# Mutating a minibinder against SdhE

The target was the bacterial FAD assembly factor SdhE.

Target sequence: MFDEASRKRLQWHSRRGMWELDMMLRPFFDACFDSLDPQRQLDFQRLLAREDQELFVWLMRRELCDDASLQPIIDDIVAYARERDEVNVRPI

Starting binder: QNPGDPYFVVIADEKPGENLEDLLSIEILEIREYKNFREGAKEIKKIAREFKKKNPEYYRVRPYLVSRSELEELLALQ

Folding the sequences together gives this model.
Amino acid sequence: MFDEASRKRLQWHSRRGMWELDMMLRPFFDACFDSLDPQRQLDFQRLLAREDQELFVWLMRRELCDDASLQPIIDDIVAYARERDEVNVRPI
Amino acid sequence: QNPGDPYFVVIADEKPGENLEDLLSIEILEIREYKNFREGAKEIKKIAREFKKKNPEYYRVRPYLVSRSELEELLALQ
Repeated sequence: MFDEASRKRLQWHSRRGMWELDMMLRPFFDACFDSLDPQRQLDFQRLLAREDQELFVWLMRRELCDDASLQPIIDDIVAYARERDEVNVRPI
Repeated sequence: QNPGDPYFVVIADEKPGENLEDLLSIEILEIREYKNFREGAKEIKKIAREFKKKNPEYYRVRPYLVSRSELEELLALQ
């Protein structure tokens, strides 16, 4: 389980300074992280330890991750981003 | 952004902890104050590039452009 300081450090690490990553990672963290089961929360931390270019190709679906244990959290992040894009972009 | 509210360029080193279950670390390396968001935004990339050139030994130097309240939060994590 992540304590408050640990959670805030993850929140900061979600800020990559690259617009494509920030628009996927930060909203996912803010909306979903606390609801993830403990293993998925650990996987999110492990994912954020990876380099920006690795995250980019995985989150943009250009490559599969070389660590299969991280693919479920990557899929969760992409799914949330797609749901948000459909709601935020399309007027009724 | 509000005119007259200062913003800060923070240069940090971000690296994994030694334990794989440990939290990612953030170490503040430099803080520069600017009059507002726009002035900081003009300079942030140059500051980061110059810092990286002078200090290539750091693991992952990352710039942040932050308000005072965000800076205080980051300082509390040190």

All structures and binding effects here were computed, not measured.

## 1. Positions 20 and 44

The starting binder, our initial reference, had leucine 20 mutated to glycine and isoleucine 44 to lysine. Loop residue Leu20 had grazed target Gln45, while Ile44, in helix 1, had no lasting target contact. Predicted affinity worsened sharply, and the reference was kept.

No reliable complex emerged. With so little contact at stake, the damage may have been to the binder's own fold.

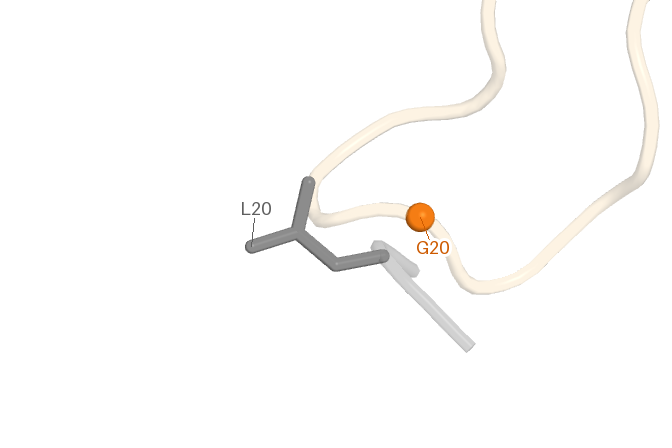
Leucine 20 to glycine, with the old side chain gray and the new orange; target residues, blue in close-ups, were too distant to draw. Throughout, dashed lines are the polar contacts of just the one model drawn; the text counts only contacts that most of the models share.

## 2. Positions 23, 64 and 66

This mutant combined leucine 23 to isoleucine, tyrosine 64 to phenylalanine and valine 66 to isoleucine. Loop residue Leu23 had touched target Phe2 and Ser6. On strand 3, Tyr64 and Val66 had rested against target Trp12, with Tyr64 also reaching Arg15. The mutant fell far short of the reference in prediction and was dropped.

It could not be placed with confidence. Even conservative mutations alter branching or remove a hydroxyl, though no single culprit could be identified.

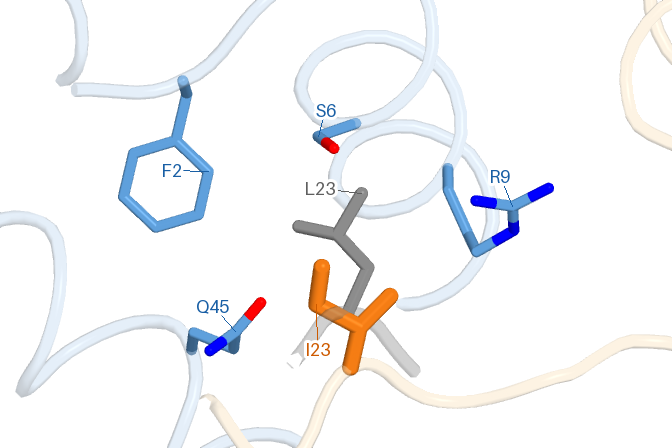
Leucine 23 to isoleucine, with target Phe2, Ser6, Arg9 and Gln45.

## 3. Positions 23 and 24

Leucine 23 went to serine and leucine 24 to tyrosine. Leu24, on strand 2, had lain against target His13, Leu48 and Ala49, with a backbone hydrogen bond to His13. Compared with the reference, the mutant showed a large loss of predicted affinity and was discarded.

Its binding position was uncertain. Tyrosine may have been too bulky or polar for leucine's place.

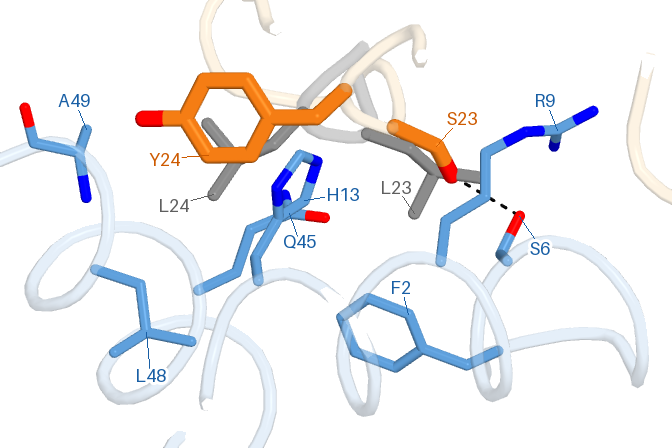
Leucine 24 to tyrosine and leucine 23 to serine, with target residues including Ser6, His13, Leu48 and Ala49.

## 4. Positions 24 and 60

Leucine 24 to phenylalanine was paired with arginine 60 to lysine. Loop residue Arg60 had formed a salt bridge with target Glu51 and a hydrogen bond to the Ala49 backbone. As a result of these mutations, much predicted affinity was lost, and the reference stood.

No dependable complex was obtained. Another ring at 24 suggested crowding, but lysine also lacks arginine's broad hydrogen-bonding group.

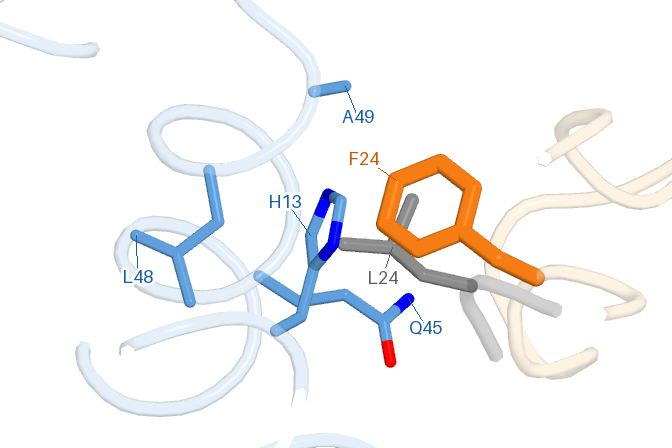
Leucine 24 to phenylalanine, with target His13, Gln45, Leu48 and Ala49.

## 5. Positions 64 and 73

Tyrosine 64 became valine, and glutamate 73 became aspartate. From helix 2, Glu73 had paired with target Lys8 and hydrogen-bonded to Trp12, which binder Tyr64 also touched. The computed binding verdict was strongly unfavorable, and neither mutation was kept.

The binder's placement was unresolved. Both side chains were shorter and plausibly no longer reached Trp12.

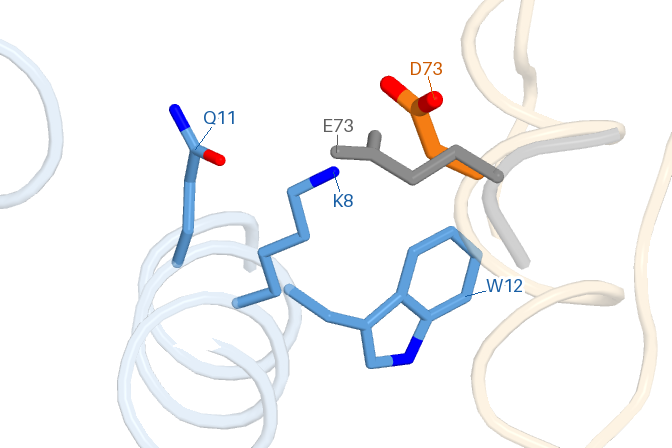
Glutamate 73 to aspartate, with target Lys8, Gln11 and Trp12.

## 6. Positions 14, 22 and 77

The mutations were glutamate 14 to asparagine, aspartate 22 to serine and leucine 77 to tryptophan. Glu14, on strand 1, had touched target His13, and loop residue Asp22 had brushed Gln45. Leu77, in helix 2, had lain along target Ala5, Lys8 and Arg9. Predicted affinity worsened, so the reference remained.

Asn14 added a hydrogen bond to His13. Trp77 traded target Ala5 for Trp12, and the backbone hydrogen bonds from binder positions 77 and 24 disappeared. The large indole may have shifted the binder.

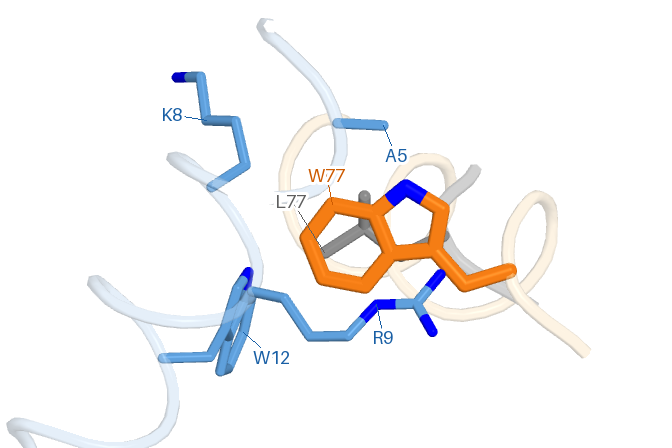
Leucine 77 to tryptophan, with target Ala5, Lys8, Arg9 and Trp12.

## 7. Positions 14, 21 and 25

Glutamates 14 and 21 went to aspartate, and serine 25 to asparagine. Loop residue Glu21 had skimmed target Gln45, and Ser25, on strand 2, had made a backbone hydrogen bond to His13. The mutant was predicted to perform much like the reference and was not adopted.

Asp14 hydrogen-bonded to His13, Asp21 made no lasting contact, and Asn25 kept the backbone bond. An added hydrogen bond need not pay, since polar groups must shed water to form it.

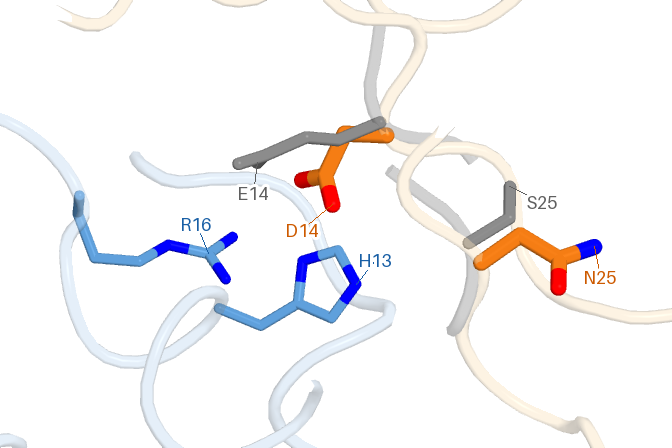
Glutamate 14 to aspartate and serine 25 to asparagine, with target His13 and Arg16.

## 8. Positions 23 and 75

Leucines 23 and 75 both went to glutamate. Leu23 had met target Phe2 and Ser6, whereas Leu75, in helix 2, had no regular partner. Compared with the reference, this mutant gained predicted affinity and replaced it.

Glu23 hydrogen-bonded to Ser6, while Glu75 stayed off the interface. Binder Ile26 moved from target His13 to Arg9, and binder Tyr64 bonded to the Trp12 backbone, although Leu24 lost its backbone bond and Glu73 its salt bridge. An acid near target Ser6 and Arg9 probably suited that polar patch, but neither mutation was tested alone.

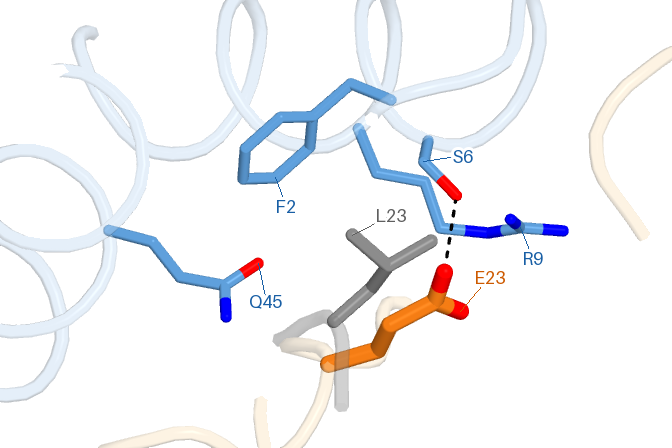
Leucine 23 to glutamate, with target Phe2, Ser6, Arg9 and Gln45.

## 9. Positions 20 and 25

Leucine 20 to glycine returned, now with serine 25 to tyrosine. In this reference, Leu20 had touched target Arg46, and Ser25 had its backbone bond to His13. With these mutations, predicted affinity was gained, and both were carried forward.

Tyr25 lay against target Arg9, a common pairing of an aromatic ring and a cation. Gly20 had no lasting contact, but binder Asp22 reached Arg46, and Glu14 and the Leu24 backbone bonded to His13. Glycine's acceptance here cast suspicion on Lys44 in mutant 1.

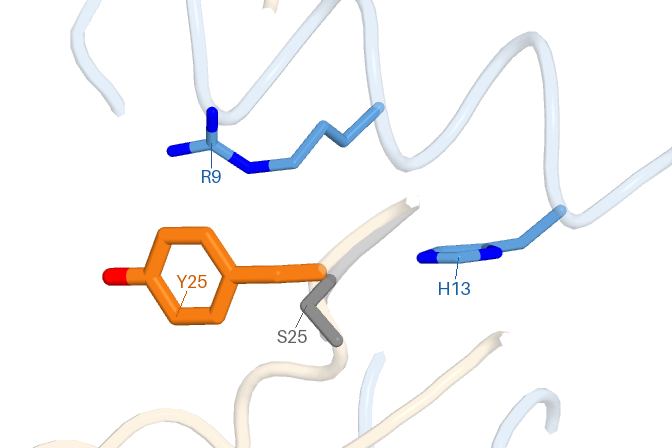
Serine 25 to tyrosine, with target Arg9 and His13.

## 10. Positions 23, 62 and 66

Glutamate 23 and arginine 62 went to tyrosine, and valine 66, beside target Trp12, to leucine. Glu23 had by now formed a salt bridge with target Arg9. Arg62, on strand 3, had paired with target Asp52 and bonded to the Arg16 backbone. The predicted binding verdict was very unfavorable, leaving the reference unchanged.

No trustworthy complex resulted. Removing charges that complemented the target was a likely cause.

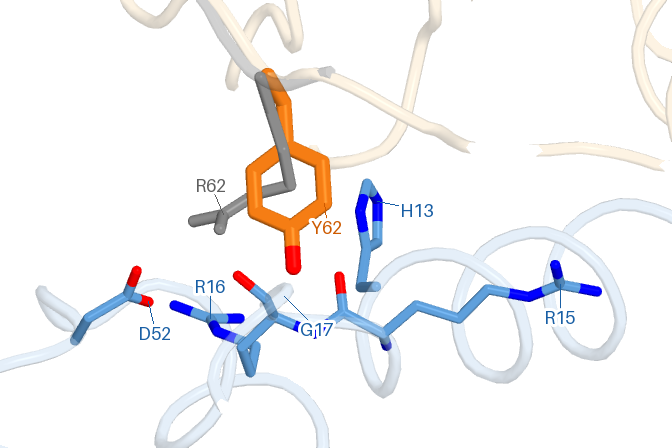
Arginine 62 to tyrosine, overlaid on the earlier design's pose, with target residues including Arg16 and Asp52.

## 11. Positions 25 and 69

Tyrosine 25 to glutamate came with serine 69 to lysine. Tyr25 had rested on target Arg9, while Ser69, in helix 2, had no persistent contact. Predicted affinity worsened greatly, and the mutant was set aside.

Glu25 only grazed Arg9 and His13, and Lys69 found no partner. An opposite charge apparently could not replace the ring's packing.

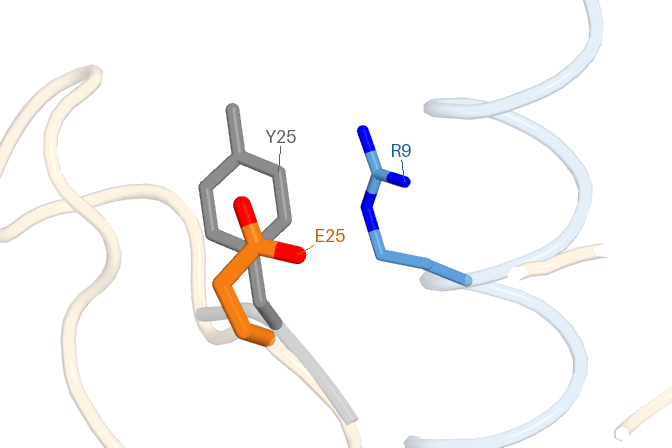
Tyrosine 25 to glutamate, with target Arg9.

## 12. Positions 25 and 73

Tyrosine 25 went to phenylalanine and glutamate 73 to glutamine. Glu73 had touched target Lys8 and hydrogen-bonded to Trp12. The mutant was predicted to underperform the reference badly and was dropped.

Phe25 still met Arg9, but Gln73 scarcely reached Trp12, and binder Glu14, Ile26 and Leu77 also lost contacts. The missing acid seemed the likelier cause, though the tyrosine hydroxyl could have mattered.

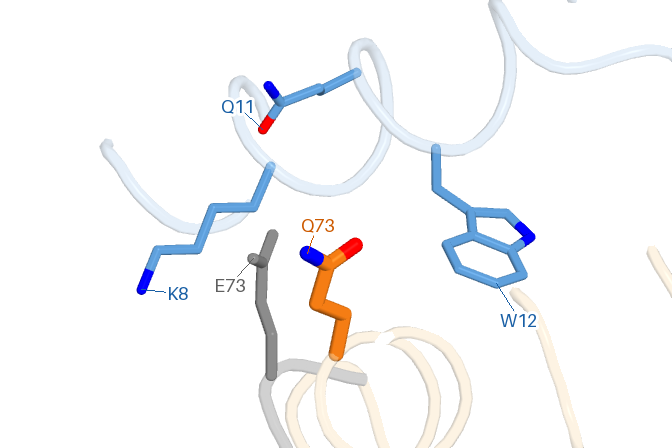
Glutamate 73 to glutamine, with target Lys8, Gln11 and Trp12.

## 13. Positions 26 and 74

Isoleucine 26 became tyrosine, and leucine 74 became tryptophan. Ile26, on strand 2, had nestled among target Arg9, Trp12 and His13, while Leu74 met Trp12 from helix 2. Against the reference, the mutant showed a large loss of computed affinity and was rejected.

No convincing arrangement was found. The larger rings probably overfilled the space around Trp12.

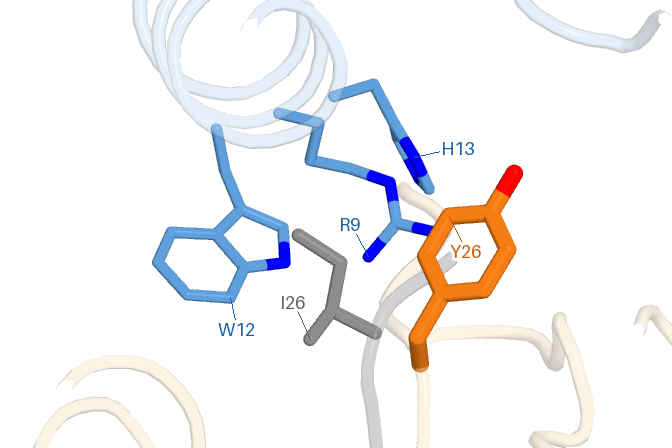
Isoleucine 26 to tyrosine, with target Arg9, Trp12 and His13.

## 14. Positions 6, 12 and 67

The binder's proline 6 went to isoleucine, alanine 12 to valine and serine 67 to asparagine. Ala12 lay on strand 1 and the others in loops, all without sustained target contact. As a result, predicted affinity was gained, and this mutant became the reference.

The new residues also stayed off the interface, so contacts did not explain the gain. Valine's preference for strands might have steadied the fold.

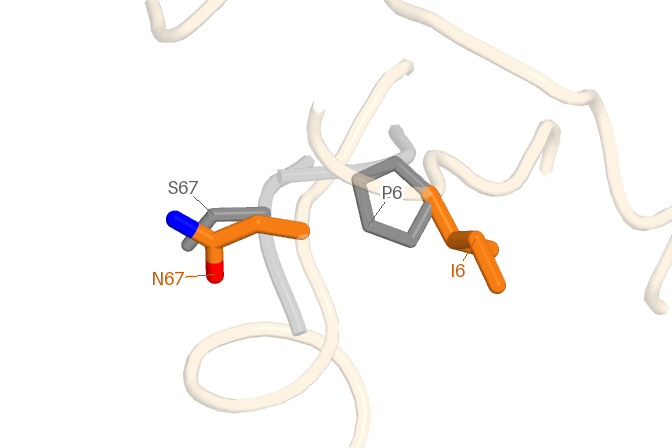
Proline 6 to isoleucine and serine 67 to asparagine, with no target residue near enough to draw.

## 15. Positions 23 and 64

Glutamate 23 to phenylalanine accompanied tyrosine 64 to aspartate. Glu23 had engaged target Ser6, Arg9 and Gln45, while Tyr64 had covered Trp12 and Arg15. The modelled binding verdict was strongly unfavorable, and the reference was retained.

The complex could not be modelled reliably. Losing either the salt bridge at 23 or the ring at 64 could have been responsible.

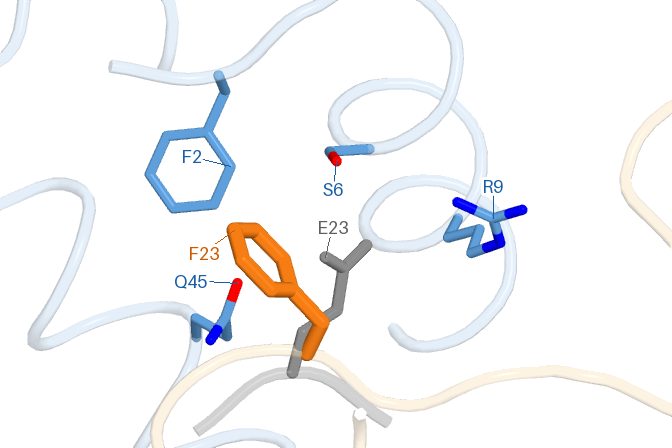
Glutamate 23 to phenylalanine, with target Phe2, Ser6, Arg9 and Gln45.

## 16. Positions 14 and 23

Glutamate 14 went to isoleucine, and glutamate 23 back to leucine. They had hydrogen-bonded to target His13 and Ser6, respectively. Predicted affinity worsened, and the reference stood.

Ile14 still touched His13 and Leu23 touched Gln45, but those hydrogen bonds and the Arg9 salt bridge vanished. Binder Leu24 and Arg60 lost hydrogen bonds too. Nonpolar contact seemed a poor substitute here.

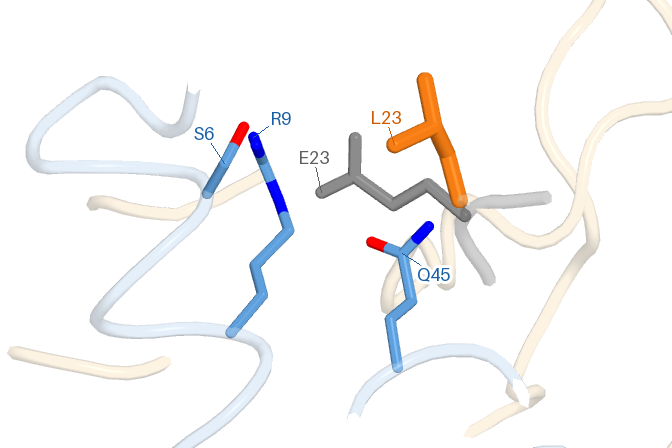
Glutamate 23 to leucine, with target Ser6, Arg9 and Gln45.

## The resulting design and its lessons

Mutant 14, which inherited the mutations of mutants 8 and 9, was the best overall. It was predicted to bind far better than the start, with a confidently modelled interface.

Final binder: QNPGDIYFVVIVDEKPGENGEDELYIEILEIREYKNFREGAKEIKKIAREFKKKNPEYYRVRPYLVNRSELEELEALQ

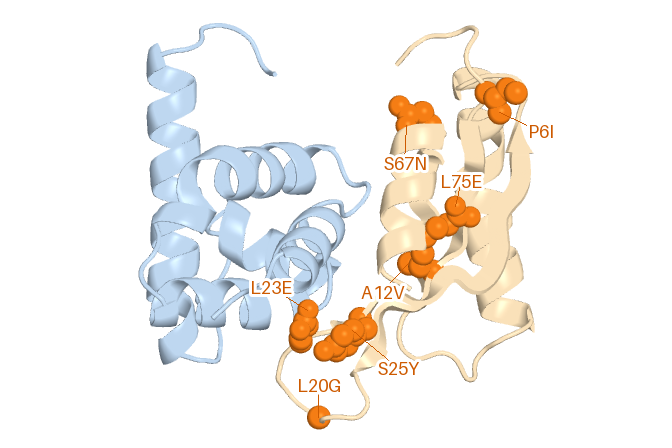
The final complex, with the target pale blue, the binder pale orange and side chains differing from the start as orange spheres.

The predictions favored a snug enclosure of target Trp12, using the binder's aliphatic Ile26, Val66 and Leu74 and aromatic Tyr64, with leucines at 24 and 77 nearby. They also favored an aromatic ring at 25 against target Arg9 and a polar side chain at 14 beside His13.

Complementary charges surrounded this core. Binder Asp22, Glu23, Glu70 and Glu73 met target Arg46, Arg9, Arg15 and Lys8, respectively, while binder Arg60 and Arg62 met target Glu51 and Asp52.

Since mutations came in groups, individual preferences remained inferences. The predictions argued against bulky rings at 24, 26, 74 and 77, against replacing Tyr64, and against shortening or neutralizing the charged side chains at 23, 60, 62 and 73.